Shaping an antibody Fv against Immunity protein 8

The binder covers a patch of strands and adjoining loops on Immunity protein 8 from Gammaproteobacteria, where acidic and polar side chains lie among exposed hydrophobic ones.

Target sequence: MNIELLGISSDQLEPSDSGYPEDFENFDVLIELDLCFENHQADSVFFEFYVASPNAVSCRPINCFSPPTLVIEEFDWNVIKNRVAKLLVHANGSNSWTDVATKLSGQIRPVNLSCFPW

Starting Fv: VH: EVQLVQSGAEVKKPGSSVKVSCKASGGTISNHQLSWVRQAPGQGLEWMGAIYPLVGKANYAQKFQGRVTITADESTSTAYMELSSLRSEDTAVYYCARRKNRKLYLEYWGQGTLVTVSS VL: NFMLTQPHSVSESPGKTVTISCTRSSGSIGSSYVQWYQQRPGSAPTTVIYEDNKRPSGVPDRFSGSIDSSSNSASLTISGLKTEDEADYYCQSLDSSLDYYVFGGGTKLTVL

Backbone model:
Amino acid sequence: MNIELLGISSDQLEPSDSGYPEDFENFDVLIELDLCFENHQADSVFFEFYVASPNAVSCRPINCFSPPTLVIEEFDWNVIKNRVAKLLVHANGSNSWTDVATKLSGQIRPVNLSCFPW
Amino acid sequence: EVQLVQSGAEVKKPGSSVKVSCKASGGTISNHQLSWVRQAPGQGLEWMGAIYPLVGKANYAQKFQGRVTITADESTSTAYMELSSLRSEDTAVYYCARRKNRKLYLEYWGQGTLVTVSS
Amino acid sequence: NFMLTQPHSVSESPGKTVTISCTRSSGSIGSSYVQWYQQRPGSAPTTVIYEDNKRPSGVPDRFSGSIDSSSNSASLTISGLKTEDEADYYCQSLDSSLDYYVFGGGTKLTVL
């Protein structure tokens, strides 16, 4: 089944779905994705990843595992959405959210662990 | 801040159609689900359906299936709800409302559009 | 599918506490989050509680929500009642199998 993006937002921005960080060139923002299998909008699952500028990434704590992060020079919703769309194509043909999370591991991660059987 | 501004009140005859608009300002309609909810005079809230503008797909309440069409135009940041085969019981205030992503509540509401169906 | 049943009206004096119930007809109240909306006359609804017991920014902490699994119900509690709290209140849940919003019938709160 193909993966569809139903919604994209960040609670760190105002408005959450169209706002911008104060500094377009220095940011580290958590993005939430509302994903579904095509025609299953009622059974959506949330994923997350960071969108960060190179400077913000370089200021992160050393000796720590890095969270999933898209690095871009300037915060731009169209760039972010285009990269997400390309990423989701790699999970097309999946039959479960576990399969999706495995295929996209390291680039985005599930928000709610109860939706991700181990 | 997001504001949802709806089209003005309408008076319609039975059997006709109405198309209500909902324009977002200060934000976009494309990145969140947008719902339509109606309220007949002195009655409660009734969910009619929603659209996911990113995928251009809509879900409708069973009661309205076949009579309601919900669309969005991302270039104008405007959503539309069209209700056909109007009856007197369709007299109501029609609201658009935008869902916050995973919080599953309607975060912003339009001011409402009164549709009166009378002969 | 299920219904949410609320009392038609409640009333209480300023400064007192009121509780508005919301009973689910079938399935567990705990299977989906419950939201509460306030609607003043002539105005669009606004959210006062989401995800059972959380308040949006700007909603005073005298508004609280709770779930009672034994009665299969949700409750909105308003303490320290003010005359501006006089409004209609609606509970809402989601039937996740249909992506379908279910509203309660509404409760008119009168502050006397």

Binder residues are marked HC (heavy chain) or LC (light chain) and numbered sequentially along each chain; unmarked residues belong to the target. Nothing here is measured: structures are predicted, and each effect comes from comparing the modelled interfaces. Every candidate is built on, and judged against, the best design so far, called the reference.

1. Q: What is the predicted effect of HC Y52E with LC S96R on binding? A: Strongly negative, so the reference stays. HC Tyr52 in CDR-H2 rests against Leu6 and Gln41, while LC Ser96 in CDR-L3 only grazes Ala42 and Asp43. The candidate cannot be placed reliably on the target. Trading an aromatic ring for a negative charge near an acidic surface may be costly, but either replacement could be responsible.

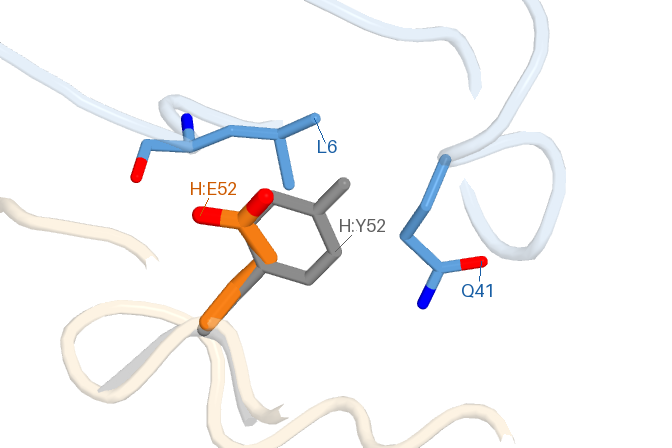
HC Y52E near Leu6 and Gln41, overlaid on the reference pose, with the old side chain gray, the new one orange and target residues blue. Dashes in these pictures mark polar contacts in a single prediction; a bond that most other predictions lack is treated as absent in the text.

2. Q: What does LC L98R do to the interaction? A: It tightens the modelled interaction and gives a new reference. LC Leu98 in CDR-L3 hardly reaches Ala42, and the arginine finds no lasting partner. Contacts do not explain the gain, though a positive charge may suit this acidic target.

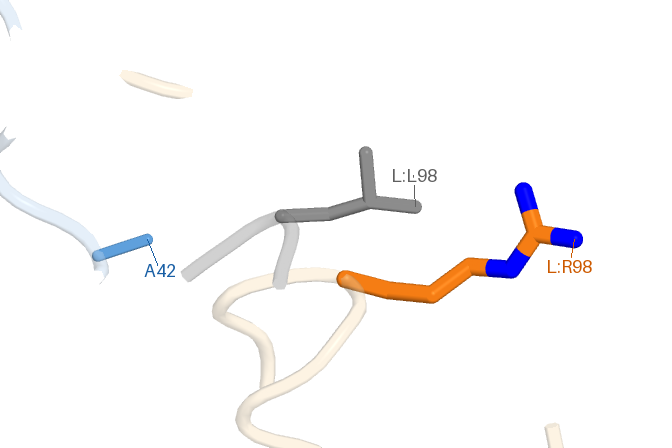
LC L98R beside Ala42.

3. Q: How does HC R102A look for binding? A: Promising: predicted binding improves, and the alanine is kept. HC Arg102 in CDR-H3 forms a salt bridge with Glu32 and touches Val111; alanine instead nestles against Glu32 and Phe46. HC Asn59 gains a hydrogen bond to Gln41, while HC Asn31 loses those to Lys81 and the Asp17 backbone. A small side chain may let the loop sit closer, outweighing the lost charge pair.

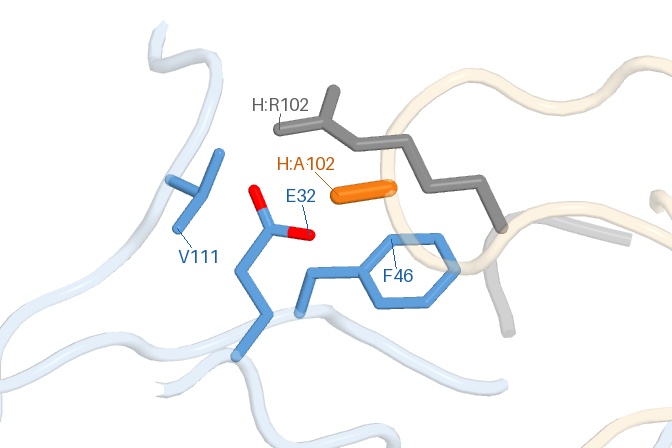
HC R102A with Glu32, Phe46 and Val111.

4. Q: Would HC N31L hurt the binder's grip? A: Yes, it is expected to weaken it greatly, and it is dropped. HC Asn31 in CDR-H1 lies against Ile8 and Asp17 and hydrogen bonds to the latter. Leucine touches both but its side chain cannot make that bond, which suggests the polar amide matters.

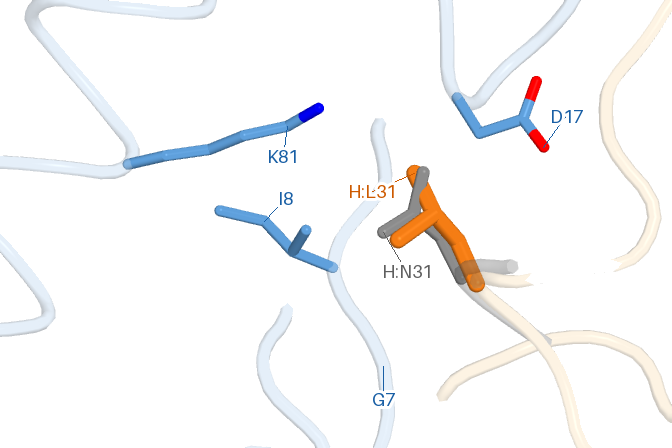
HC N31L with Gly7, Ile8, Asp17 and Lys81.

5. Q: What is the effect of HC Y52K on binding? A: Sharply negative in the prediction, leaving the reference unchanged. Where tyrosine leans on Leu6 and Gln41, lysine yields no dependable binding arrangement. Candidates with either charge here have now fared badly, so the site probably prefers tyrosine's broad, uncharged ring.

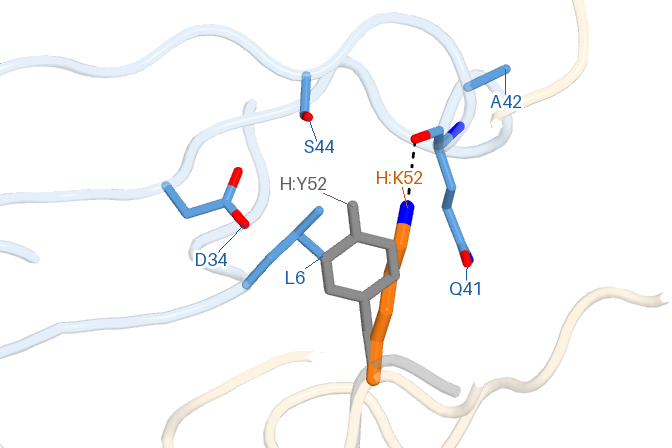
HC Y52K with Leu6, Asp34, Gln41 and Ser44.

6. Q: What do HC L54I and LC S97I do to the interaction? A: They loosen the modelled interaction, and neither is kept. In CDR-H2, HC Ile54 meets Leu5 and Leu6 just as leucine does, while LC Ile97 in CDR-L3 loses serine's faint touch on Ala42 and Asp43. HC His32 gives up a hydrogen bond to Ser16, but HC Asn101 gains one to the Glu32 backbone. These mixed shifts leave the cause unclear.

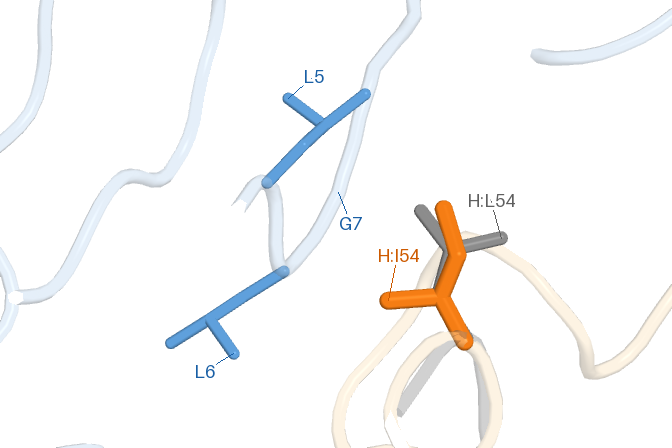
HC L54I with Leu5, Leu6 and Gly7.

7. Q: How does HC N31I with HC N101I look? A: Very poor; computed binding deteriorates steeply, and the reference stands. HC Ile31 loses its hold on Ile8 and Asp17. In CDR-H3, HC Asn101 hydrogen bonds to Ser9 and touches Phe46, whereas isoleucine lies along Gly7, Ile8 and Ser9. Nonpolar contact apparently fails to repay the lost hydrogen bonds, though the two replacements cannot be separated.

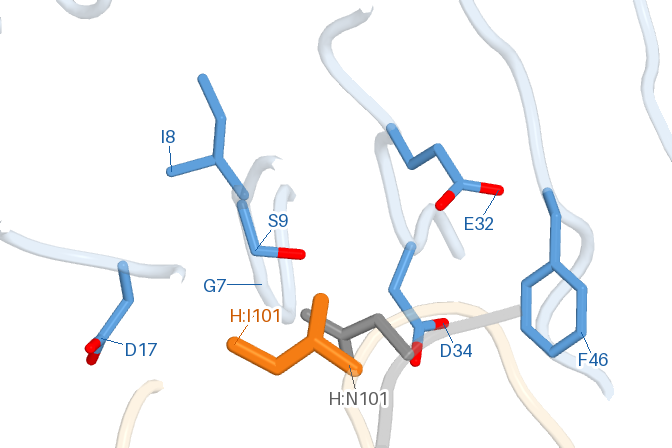
HC N101I with Gly7, Ile8, Ser9 and Phe46.

8. Q: Would HC N101K hurt the grip? A: Yes, predicted binding is far weaker, so it is discarded. Asparagine's contacts with Ser9 and Phe46 give way to a complex too uncertain to interpret. Lysine may be too long for this spot; added positive charge does not help everywhere on an acidic target.

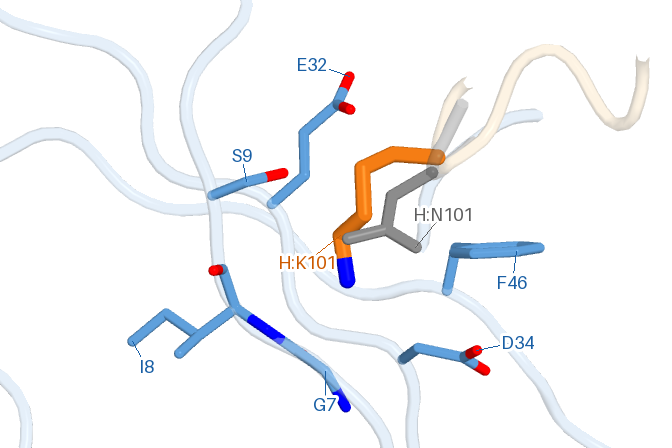
HC N101K with Ser9, Glu32, Asp34 and Phe46.

9. Q: What is the predicted effect of HC N31L with HC H32V? A: Negative, and the reference holds. In CDR-H1, HC Val32 still touches Asp17 but lacks histidine's hydrogen bond to Ser16. HC Leu31 loses the side-chain bond to Asp17, yet reaches Trp77 and bonds through its backbone to Ile8 and Asp17. The setback is smaller than with HC N31L alone, perhaps because valine lets the loop resettle.

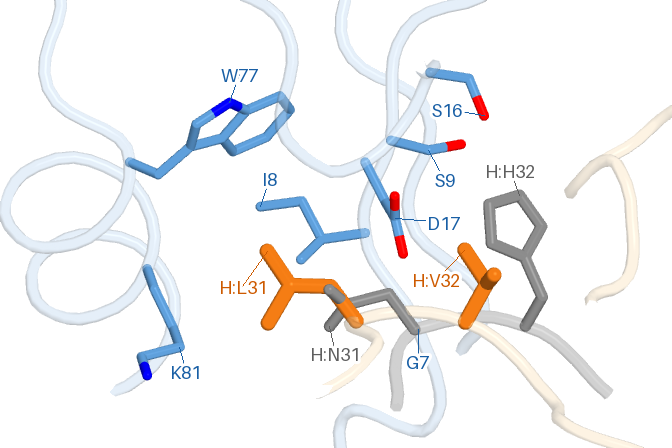
HC N31L and HC H32V with Ile8, Ser16, Asp17 and Trp77.

10. Q: What do HC Y52F and HC R99S do to the interaction? A: They loosen it severely in the model, and both are set aside. No trustworthy placement emerges. Phenylalanine keeps the ring that meets Leu6 and Gln41 in the reference but lacks the hydroxyl, and serine cannot replace the salt bridge from HC Arg99 in CDR-H3 to Asp34. Either loss could be decisive.

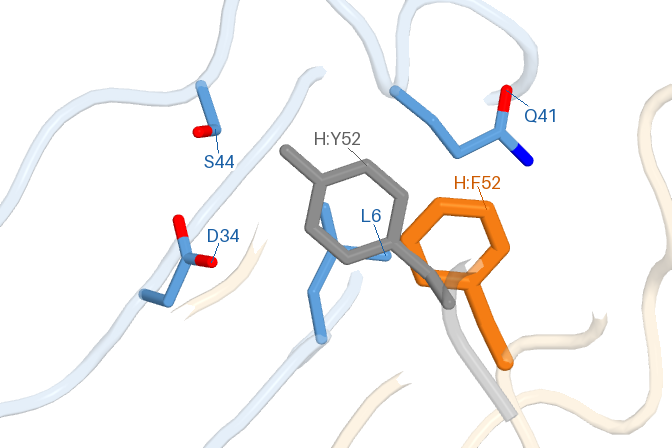
HC Y52F with Leu6, Asp34, Gln41 and Ser44.

11. Q: How does HC A58T with LC D99N look? A: Promising: computed binding improves, and this becomes the reference. HC Ala58 in CDR-H2 merely brushes Gln41, whereas the threonine's backbone hydrogen bonds to it. LC Asn99 in CDR-L3 stays against Ala42 without aspartate's bond to that residue's backbone. HC Tyr52 gains a hydrogen bond to Ser44, and HC Asn59 trades its Gln41 bond for contact with Ala42. Shedding a negative charge may help, but neither replacement is tested alone.

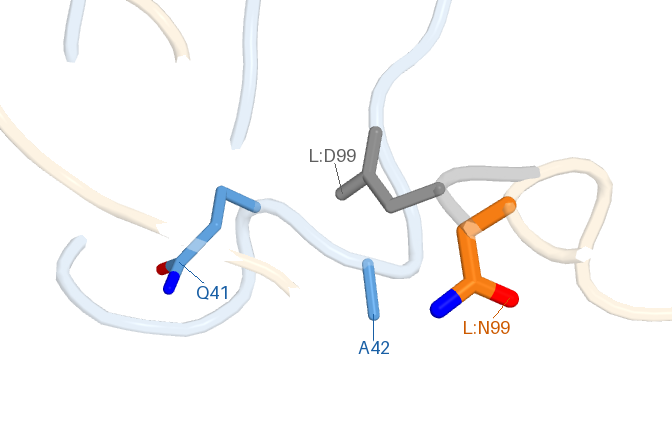
LC D99N with Gln41 and Ala42.

12. Q: Would HC A102L hurt the grip? A: Yes, binding is predicted to fall a long way, so alanine stays. Leucine still meets Glu32 and Phe46, but the hydrogen bonds from alanine's backbone to Glu32 and Asn112 vanish, as does the bond from HC Thr28 to Asp17. With arginine also inferior to alanine, limited room is a likely explanation.

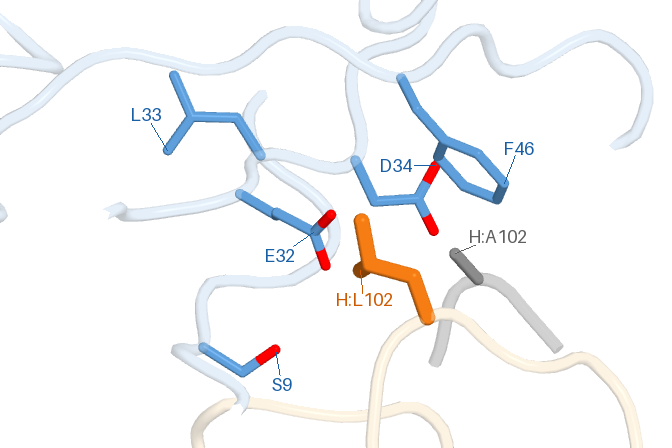
HC A102L with Ser9, Glu32 and Phe46, the earlier binder overlaid on the new pose.

13. Q: What is the predicted effect of LC D95E with LC Y101R? A: Positive, and both join the reference. Neither CDR-L3 position contacts the target consistently, before or after. Elsewhere, LC Tyr33 gains a hydrogen bond to Asn112, LC Asn99 gains one to Ser44, and LC Ser97 settles against Asp43. The pair seems to act indirectly, perhaps by reshaping the loop.

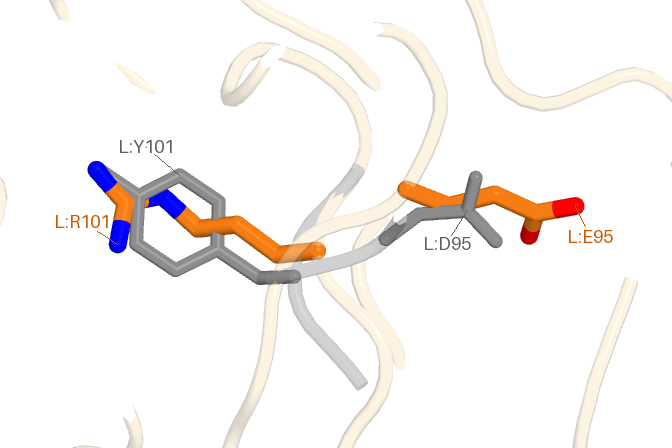
LC D95E and LC Y101R, with no target residue near enough to draw.

14. Q: What does HC N31F do to the interaction? A: It loosens the modelled interaction greatly and is not kept. Phenylalanine touches Ile8, Asp17 and Lys81 but forfeits asparagine's hydrogen bonds to Asp17 and the Ile8 backbone. As with leucine, hydrophobic bulk appears a poor substitute for the amide.

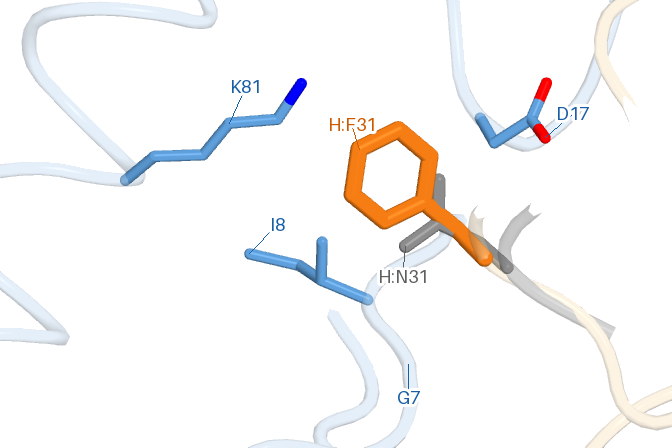
HC N31F with Gly7, Ile8, Asp17 and Lys81.

The best design is candidate 13, predicted to bind far better than the start, with a confidently modelled interface. It carries HC A58T and R102A, and LC D95E, L98R, D99N and Y101R.

Final Fv: VH: EVQLVQSGAEVKKPGSSVKVSCKASGGTISNHQLSWVRQAPGQGLEWMGAIYPLVGKTNYAQKFQGRVTITADESTSTAYMELSSLRSEDTAVYYCARRKNAKLYLEYWGQGTLVTVSS VL: NFMLTQPHSVSESPGKTVTISCTRSSGSIGSSYVQWYQQRPGSAPTTVIYEDNKRPSGVPDRFSGSIDSSSNSASLTISGLKTEDEADYYCQSLESSRNYRVFGGGTKLTVL

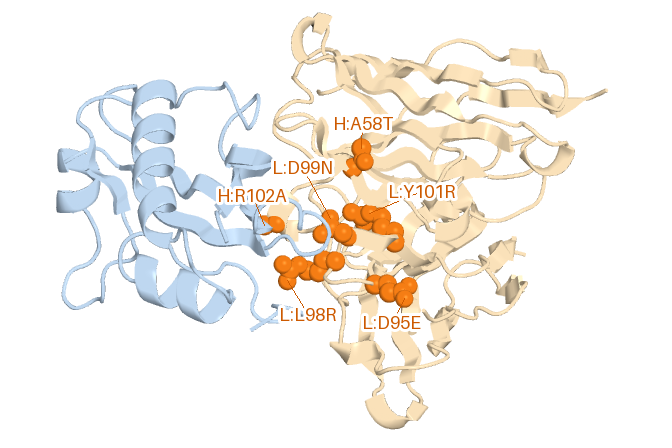
The final complex, with the target pale blue, the binder pale orange and side chains that differ from the start as orange spheres.

So what does this target want? The predictions favor small hydrogen-bonding amides at HC Asn31, facing Ile8 and Asp17, and HC Asn101, facing Ser9. They favor tyrosine at HC 52 against Leu6, Gln41 and Ser44, and a residue as small as alanine at HC 102 beside Glu32 and Phe46. In the best model, basic side chains meet the target's acids: HC Lys57 with Glu4, HC Arg99 with Asp34, and HC Lys100 and HC Lys103 with Asp11, though none is tested alone. CDR-L3 adds polar contacts, with LC Arg98 reaching the Cys115 backbone and LC Asn99 bonding to Gln41, Ala42 and Ser44. The predictions argue against hydrophobic replacements at HC 31, charge at HC 52, lysine at HC 101 and bulk at HC 102.